# Designing a minibinder against 5-carboxymethyl-2-hydroxymuconate isomerase

The target is 5-carboxymethyl-2-hydroxymuconate isomerase from Duganella.

Target sequence: MPHLVIEVTRELLPQPGGAKSLLPVLGDIHSEFSHLGFARLEDMKSRVVVQDAALAGGDEEAQFIVATLTTTQDRPHTMQRAMADLIRSRLHQFIESQQLASSWQCCVFFRHVGTEGYIKSQSR

Starting binder sequence: MSQFERFLEAVREFRAIKDEGERRAVIRARFREVFADEFAGFSEAEFDRAFSRLYRALQVYEEHGLFSDEESLRAGFENLQIILAQ

Here is the predicted structure of the unmutated complex.
């Protein structure tokens, strides 16, 4: 545990590659979390979900990337913000490197669920 | 004096020293002593690699206000112990 879910509008992703283009960025986030003591490398899990439709206010052409980090360890708010800001910064840099003409937003949520709210099973 | 109290003294020095080269050198010496048990058996090269990770973490923790209260300071201290256990 932690789990990181990236929800991204399709136009923010390069072609070719699509969602897979984020895998190196996610790997860097996992590594940096480990290097800063935020989590063990082997405990980090991330996935990308591409959005076919999105709306921000009345703007149907809105582009945004939203990360949700879910953890079971309770952490002070200062630590939560440090973890979220690292994610925001790396995602922001990735999208910024695409040099898109459209405006976009990068948003990060930090969620804490107690250990009683998380069950993991694995083969072997 | 507890290991955590020695860590707090090192953090106070980290925050007080303005010259980056001096700051790093002072904290290197302090952390070698504060975390002496965790560094037991390290070569100098292993120590320098581990210290570089701890020092970078301190910079990030300061940037995000982890030194503003005891709960955050203790969380940061525990994170450094996790770094050293890896």
């Amino acid at each position: 545990m932690p789990h990181l879910v990236i929800e991204v509008t399709r136009e923010l992703l390069p072609q070719p590659g699509g969602a897979k283009s984020l895998l190196p960025v996610l790997g860097d986030i996992h590594s940096e979390f480990s290097h800063l003591g935020f989590a063990r490398l082997e405990d980090m899990k991330s996935r990308v979900v591409v959005q076919d439709a999105a709306l921000a206010g009345g703007d149907e052409e809105a582009q945004f990337i939203v990360a949700t980090l879910t953890t079971t360890q309770d952490r002070p708010h200062t630590m939560q913000r440090a973890m979220a800001d690292l994610i925001r910064s790396r995602l922001h840099q990735f999208i910024e490197s695409q040099q898109l003409a459209s405006s976009w937003q990068c948003c990060v949520f930090f969620r804490h669920v107690g250990t009683e709210g998380y069950i993991k099973s694995q083969s072997r | 004096m507890s290991q955590f109290e020695r860590f707090l003294e090192a953090v106070r020095e980290f925050r007080a020293i303005k010259d980056e080269g001096e700051r790093r050198a002072v904290i290197r010496a302090r952390f070698r002593e504060v975390f002496a048990d965790e560094f037991a058996g390290f070569s100098e090269a292993e120590f320098d690699r581990a210290f570089s990770r701890l020092y970078r973490a301190l910079q990030v923790y300061e940037e995000h206000g982890l030194f503003s209260d005891e709960e955050s300071l203790r969380a940061g201290f525990e994170n450094l112990q996790i770094i050293l256990a890896q």

All structures and binding effects described here are computed predictions, not measurements.

1. What happens when the binder's Arg56 goes to Phe and Leu66 to His? In the starting design, our first template, Arg56 grazes the target's Leu36, while Leu66 rests on its Thr78 and Met79. The pair is predicted to impair binding severely, and no reliable complex emerges. Polar histidine may suit that greasy patch poorly, but either substitution could be responsible.

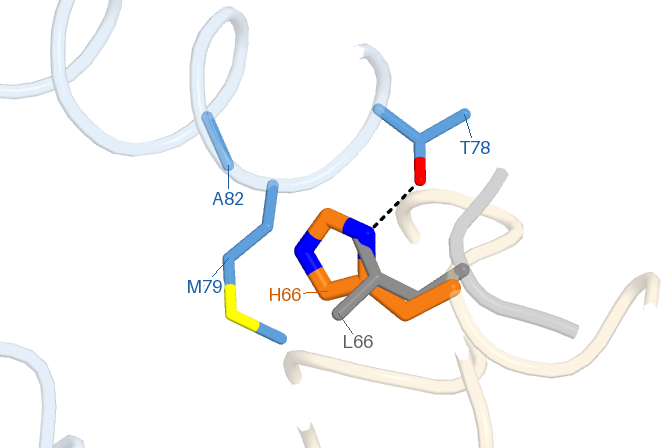
Leu66 to His near the target's Thr78, Met79 and Ala82, with the old side chain gray, the new one orange and target residues blue. Only one of the repeated predictions is pictured each time, with dashes for its possible hydrogen bonds; the text goes by what most predictions agree on, which may be fewer bonds.

2. How does the binder take Ala57 to Leu? This helix 3 alanine sits against the target's Leu36. The substitution is predicted to impair binding badly, leaving the binder's placement uncertain. Leucine is hydrophobic like its neighbor, so size is the likelier problem.

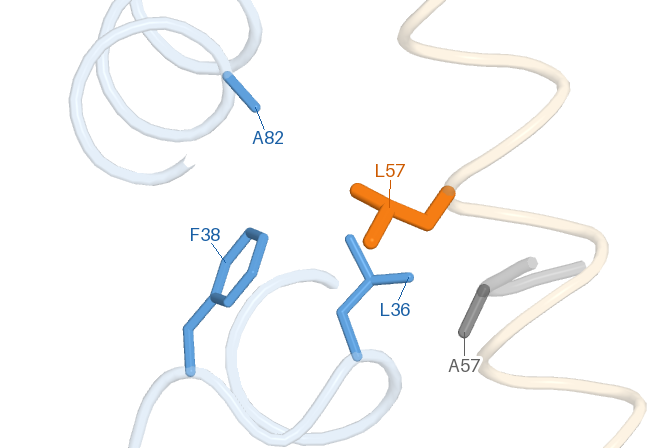
Ala57 to Leu, with the target's Leu36, Phe38 and Ala82.

3. What about Asn79 to Glu, in the binder's helix 4? The asparagine touches the target's Gly37 and Met79. Binding is predicted to be greatly impaired, with no dependable model of the complex. Glutamate is longer and charged, and either property could be costly against a largely nonpolar surface.

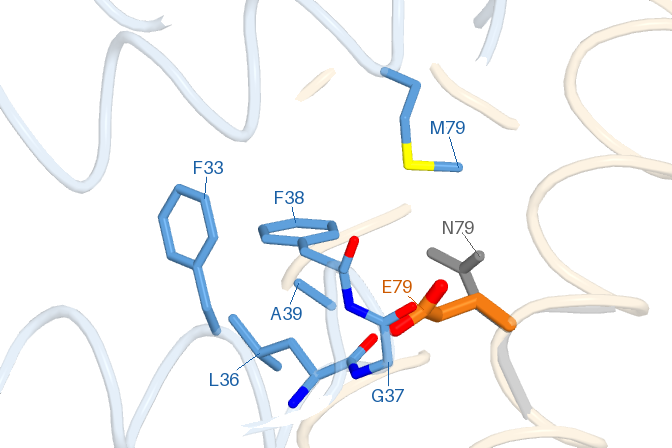
Asn79 to Glu, laid onto the earlier design's pose, with target residues including Gly37, Phe38 and Met79.

4. And Asn79 to Gln, which offers the target's Gly37 and Met79 the same amide on a longer arm? This is predicted to impair binding sharply. Glutamine hydrogen-bonds to the target backbone at Leu36 and Gly37 and touches Phe38 and Met79. However, the binder's Ala57 and Tyr61 lose hold of Leu36, and its Glu71 leaves the target's Pro76. The extra length seems to shift the whole interface.

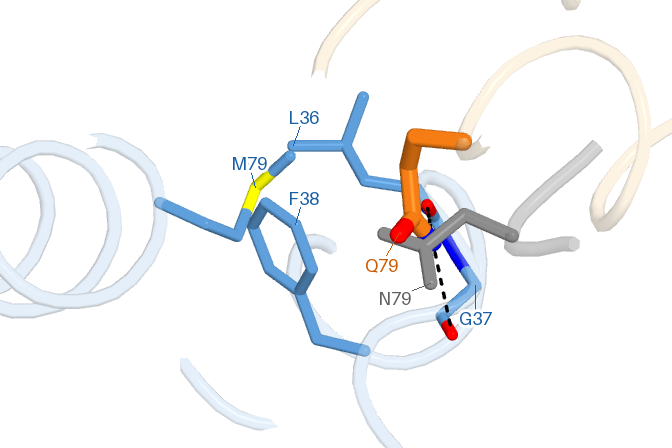
Asn79 to Gln, with the target's Leu36, Gly37, Phe38 and Met79.

5. What does Ile82 to Tyr do? This helix 4 residue only brushes the target's Gly37. The round is predicted to impair binding. Tyrosine settles against Gly37, but the binder's Gln86 stops hydrogen-bonding to the target's Ser34, which may cost more than the ring gains.

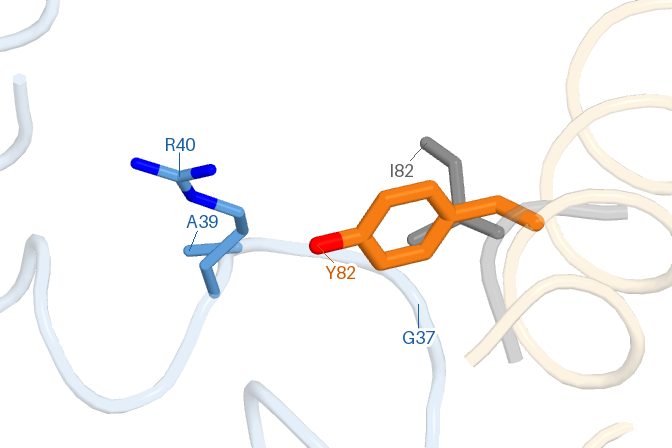
Ile82 to Tyr, with the target's Gly37, Ala39 and Arg40.

6. How do Tyr61 to Val and Glu71 to Asp fare together? The binder's Tyr61 hydrogen-bonds to the backbone of target Leu36, and Glu71 leans on target Pro76. They are predicted to impair binding heavily, and the binder finds no convincing position. Valine cannot supply that hydrogen bond, a plausible cause, though the shorter aspartate may contribute.

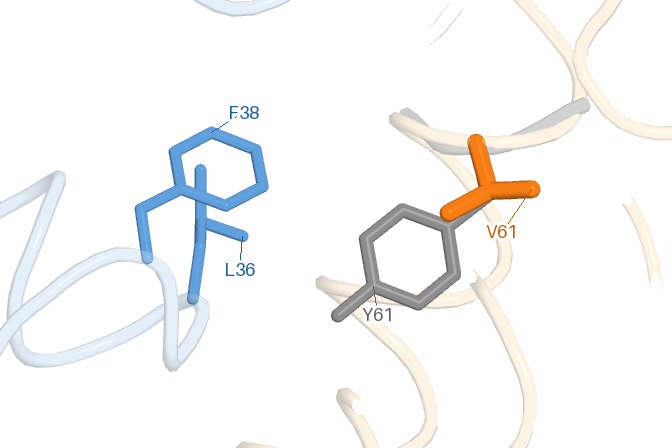
Tyr61 to Val, with the target's Leu36 and Phe38.

7. What comes of Arg56 to Ser with Ala57 to Lys? The binder's arginine skims the target's Leu36, and the alanine lies against it. The prediction is a large impairment of binding, without a trustworthy complex. Lysine may crowd the spot as leucine seemed to, although serine's share is unknown.

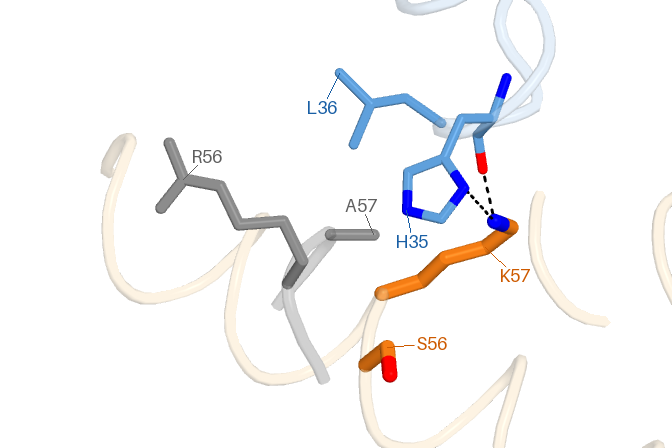
Ala57 to Lys and Arg56 to Ser, with the target's His35 and Leu36.

8. What if Arg56 goes to Lys and His64 to Tyr? Arg56 has only its glancing contact with target Leu36, while His64, in helix 3, touches the target's Ala82 and hydrogen-bonds to its Asp85. The pair is predicted to improve binding greatly and becomes the template. Tyr64 lies against Ala82 and Asp85, Lys56 makes no lasting contact, and the binder's Ile82 closes on target Gly37. The larger ring may cover the target helix better, but neither substitution is tested alone.

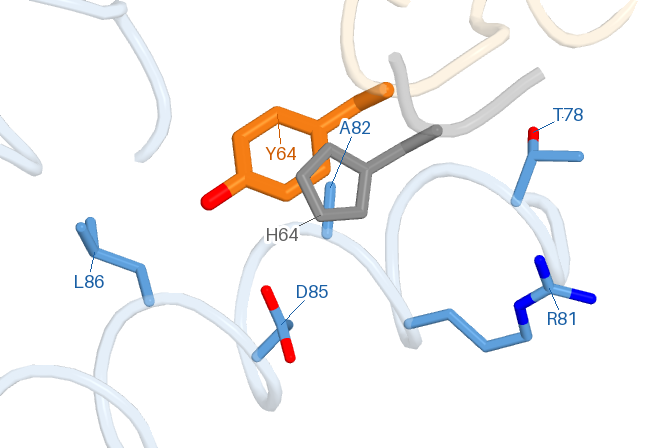
His64 to Tyr, with target residues including Ala82, Asp85 and Leu86.

9. How does the new template respond to Ala57 to Tyr, at its contact with the target's Leu36? Binding is predicted to be severely impaired, and no credible arrangement is found. After leucine and lysine, this further suggests that the site has little spare room.

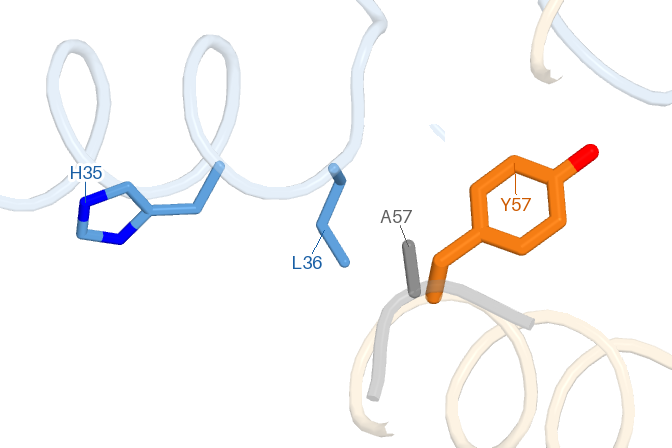
Ala57 to Tyr, with the target's His35 and Leu36.

10. What is the effect of Leu66 to Val? The leucine, in a binder loop, covers the target's Thr78 and Met79. This substitution is predicted to impair binding. Valine keeps the same partners, so the contacts alone do not explain the result, though a shorter side chain may fit less snugly.

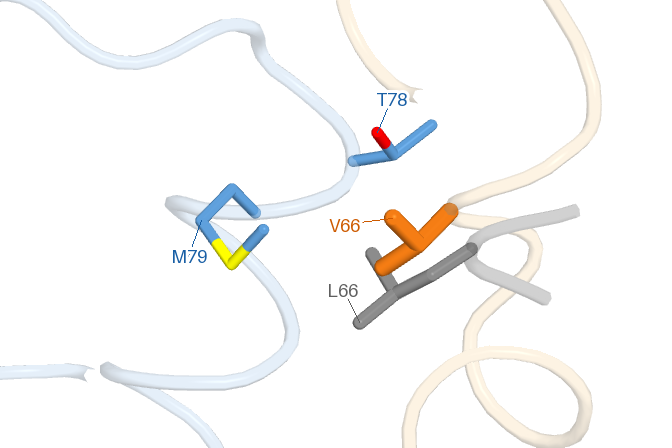
Leu66 to Val, with the target's Thr78 and Met79.

11. How does Asn79 to His play out? In this template the asparagine touches target Gly37 and hydrogen-bonds to the backbone of target Leu36. Histidine is predicted to impair binding strongly, leaving the complex poorly defined. Like glutamate and glutamine, it is larger than asparagine and may not fit so near the target's backbone.

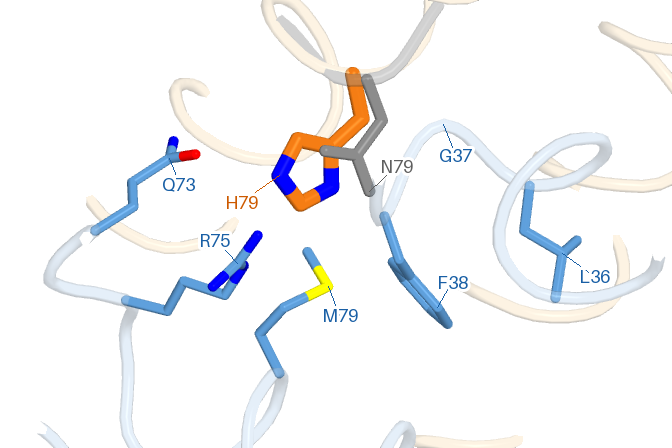
Asn79 to His, with target residues including Leu36, Gly37 and Met79.

12. What follows from Lys56 to Tyr and Glu63 to Lys? Neither helix 3 residue has a persistent partner on the target. Together the substitutions are predicted to improve binding, and both enter the template. Tyr56 lies against the target's Glu32 and Leu36 and hydrogen-bonds to Glu32, while Lys63 stays clear. A ring with a polar tip suits such a mixed surface, though a charge effect from Lys63 cannot be excluded.

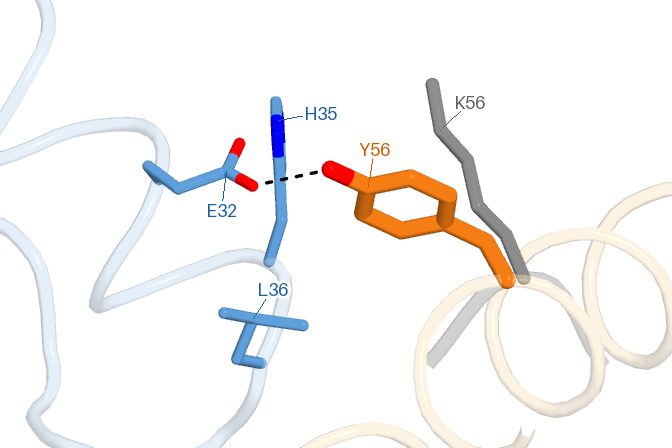
Lys56 to Tyr, with the target's Glu32, His35 and Leu36.

13. What about Phe42 to Met with Asn79 to Phe? The binder's Phe42 is a loop residue with no regular target contact, and Asn79 now touches the target's Gly37 and Met79. The combination is predicted to impair binding drastically. Phe79 reaches the target's Gly37, Phe38, Arg75 and Met79, while Met42 remains out of contact. The added contacts do not explain the loss, but bulk at 79 fits the earlier pattern, and Met42 could disturb the binder's fold.

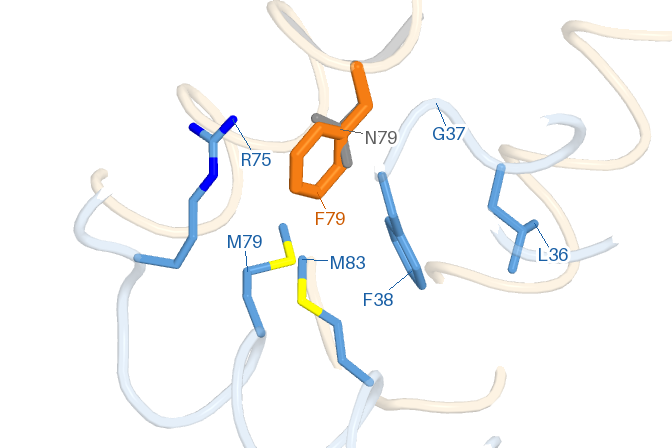
Asn79 to Phe, with target residues including Gly37, Phe38, Arg75 and Met79.

14. How do Glu71 to Asp and Ala75 to Glu perform? Both helix 4 residues touch the target's Pro76, and Ala75 also meets its Met79. A large impairment of binding is predicted. The old partners remain, and Glu75 adds a hydrogen bond to target Gln73 and a salt bridge to target Arg75, but the binder's Asn79 loses target Met79. A charge on this nonpolar patch may cost more than it earns, though Asp71 could share the blame.

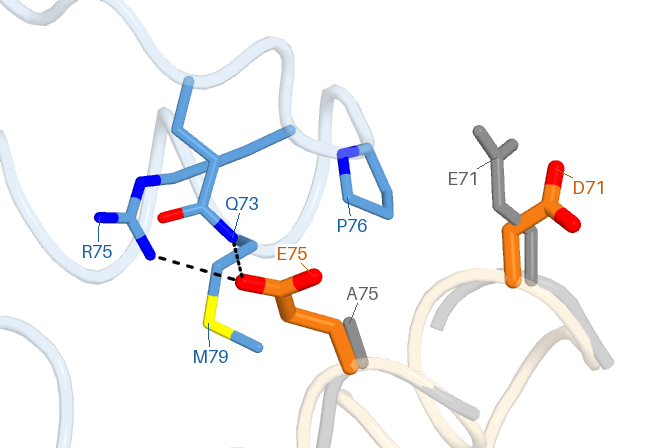
Ala75 to Glu and Glu71 to Asp, with the target's Gln73, Arg75, Pro76 and Met79.

15. What happens with Tyr56 to Phe and Ile83 to Tyr? Tyr56 hydrogen-bonds to target Glu32 and touches Leu36, while Ile83, in helix 4, nestles against the target's His35, Leu36 and Gly37. Binding is predicted to be badly impaired, with no reliable placement. The missing hydroxyl at 56, crowding at 83, or both could be the cause.

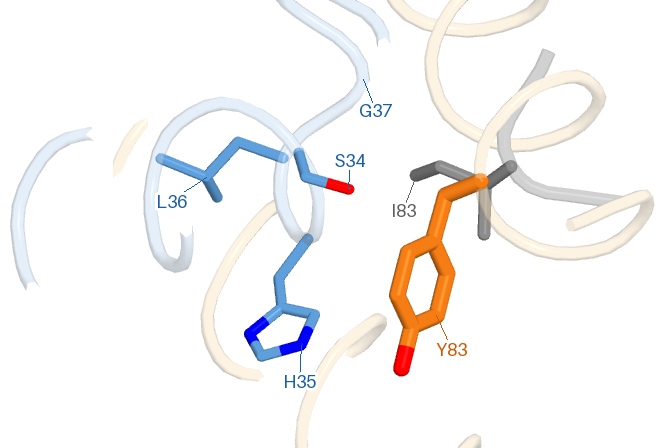
Ile83 to Tyr, with the target's Ser34, His35, Leu36 and Gly37.

16. What does Ala57 to Leu do in the current template, where the alanine still meets the target's Leu36? It is again predicted to impair binding greatly. This time leucine is seen touching the target's Leu36 and Phe38, while the binder's Tyr61 and Gln86 lose their hydrogen bonds to the target backbone. The larger side chain probably props the surfaces apart.

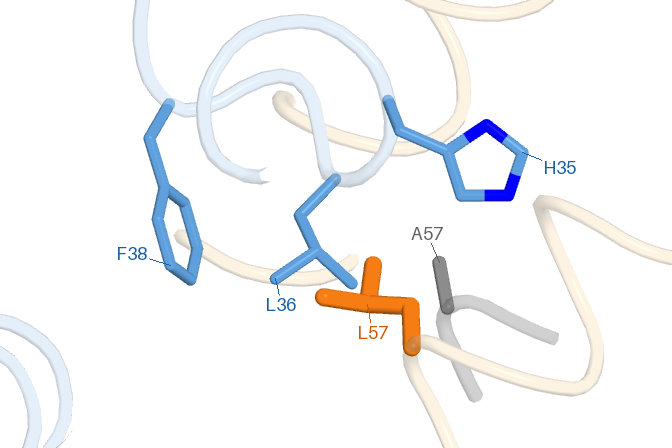
Ala57 to Leu, with the target's His35, Leu36 and Phe38.

17. And Asn79 to Ala, where the binder meets the target's Gly37 and Met79? This is predicted to improve binding, and it joins the template. Alanine touches only Gly37, while the binder's Tyr61 gains contact with target Phe38. Since every larger replacement fared worse, the likely benefit is that a small side chain lets the surfaces settle together.

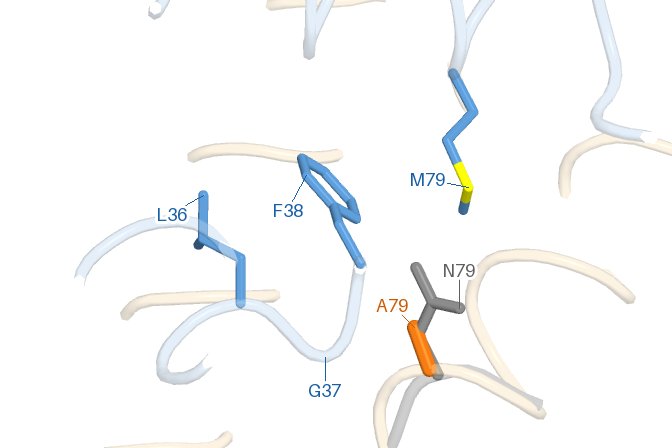
Asn79 to Ala, with the target's Leu36, Gly37, Phe38 and Met79.

18. What is the result of Tyr61 to Met? The tyrosine hydrogen-bonds to the backbone of target Leu36 and rests on target Phe38. The substitution is predicted to impair binding severely. Methionine makes no stable target contact, and the binder's Ala57 loses Leu36. Like valine, it lacks the ring and hydroxyl that appear to anchor helix 3.

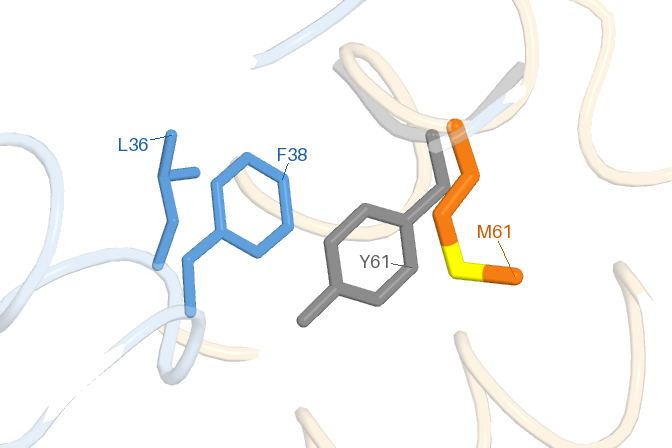
Tyr61 to Met, with the target's Leu36 and Phe38.

19. How do Ala75 to Thr and Ala79 to Lys work out? The binder's Ala75 touches the target's Pro76 and Met79, and Ala79 touches its Gly37. They are predicted to impair binding sharply. Thr75 keeps alanine's partners. Lys79 contacts the target's Gly37 and Met79 and hydrogen-bonds to its Gln73, but comes close to its positively charged Arg75. Bulk and repulsion are likely costs, though threonine's part cannot be separated.

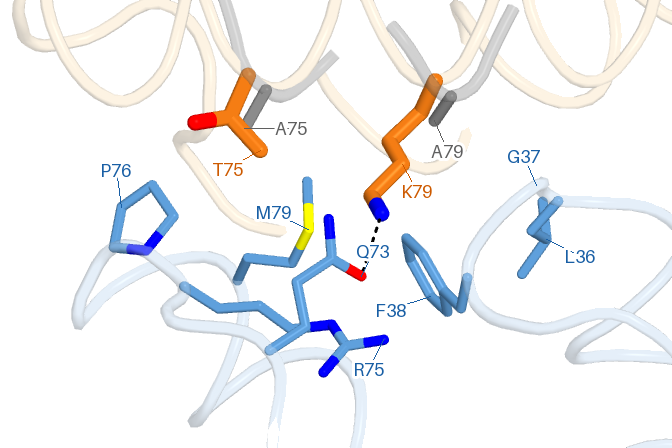
Ala79 to Lys and Ala75 to Thr, with target residues including Gly37, Gln73, Arg75 and Met79.

The best design is the template from round 17, carrying Arg56 to Tyr (by way of Lys), Glu63 to Lys, His64 to Tyr and Asn79 to Ala. It is predicted to bind far better than the starting design, with a confidently modelled interface.

Final binder sequence: MSQFERFLEAVREFRAIKDEGERRAVIRARFREVFADEFAGFSEAEFDRAFSRLYYALQVYEKYGLFSDEESLRAGFEALQIILAQ

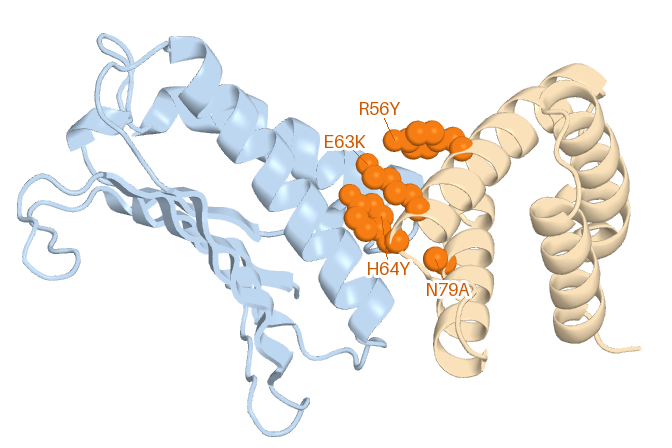
The final complex, with the target pale blue, the binder pale orange and side chains that differ from the start as orange spheres.

The predictions favor a binder that fits closely around the target's Leu36 and Gly37, with Ala57, Val60, Ala79, Ile82 and Ile83 providing nonpolar contact. They favor tyrosines that combine packing with hydrogen bonding: Tyr56 at the target's Glu32, Tyr61 at its Phe38 and Leu36 backbone, and Tyr64 at its Ala82 and Asp85. The support is firmest for Tyr61, since the other two arrived in paired substitutions.

On the target's Pro76, Thr78 and Met79, the preferred design keeps a full-length Leu66 and a small Ala75, flanked by Glu71 and a hydrogen-bonding Ser72. Its Gln86 holds the target's Ser34.

The predictions disfavor bulk at binder positions 57 and 79 above all, along with replacing Tyr61, shortening Leu66 or putting tyrosine at 82. Paired substitutions also suggest caution about enlarging 75 or 83. Against this target, new contacts tend not to pay when they displace existing ones.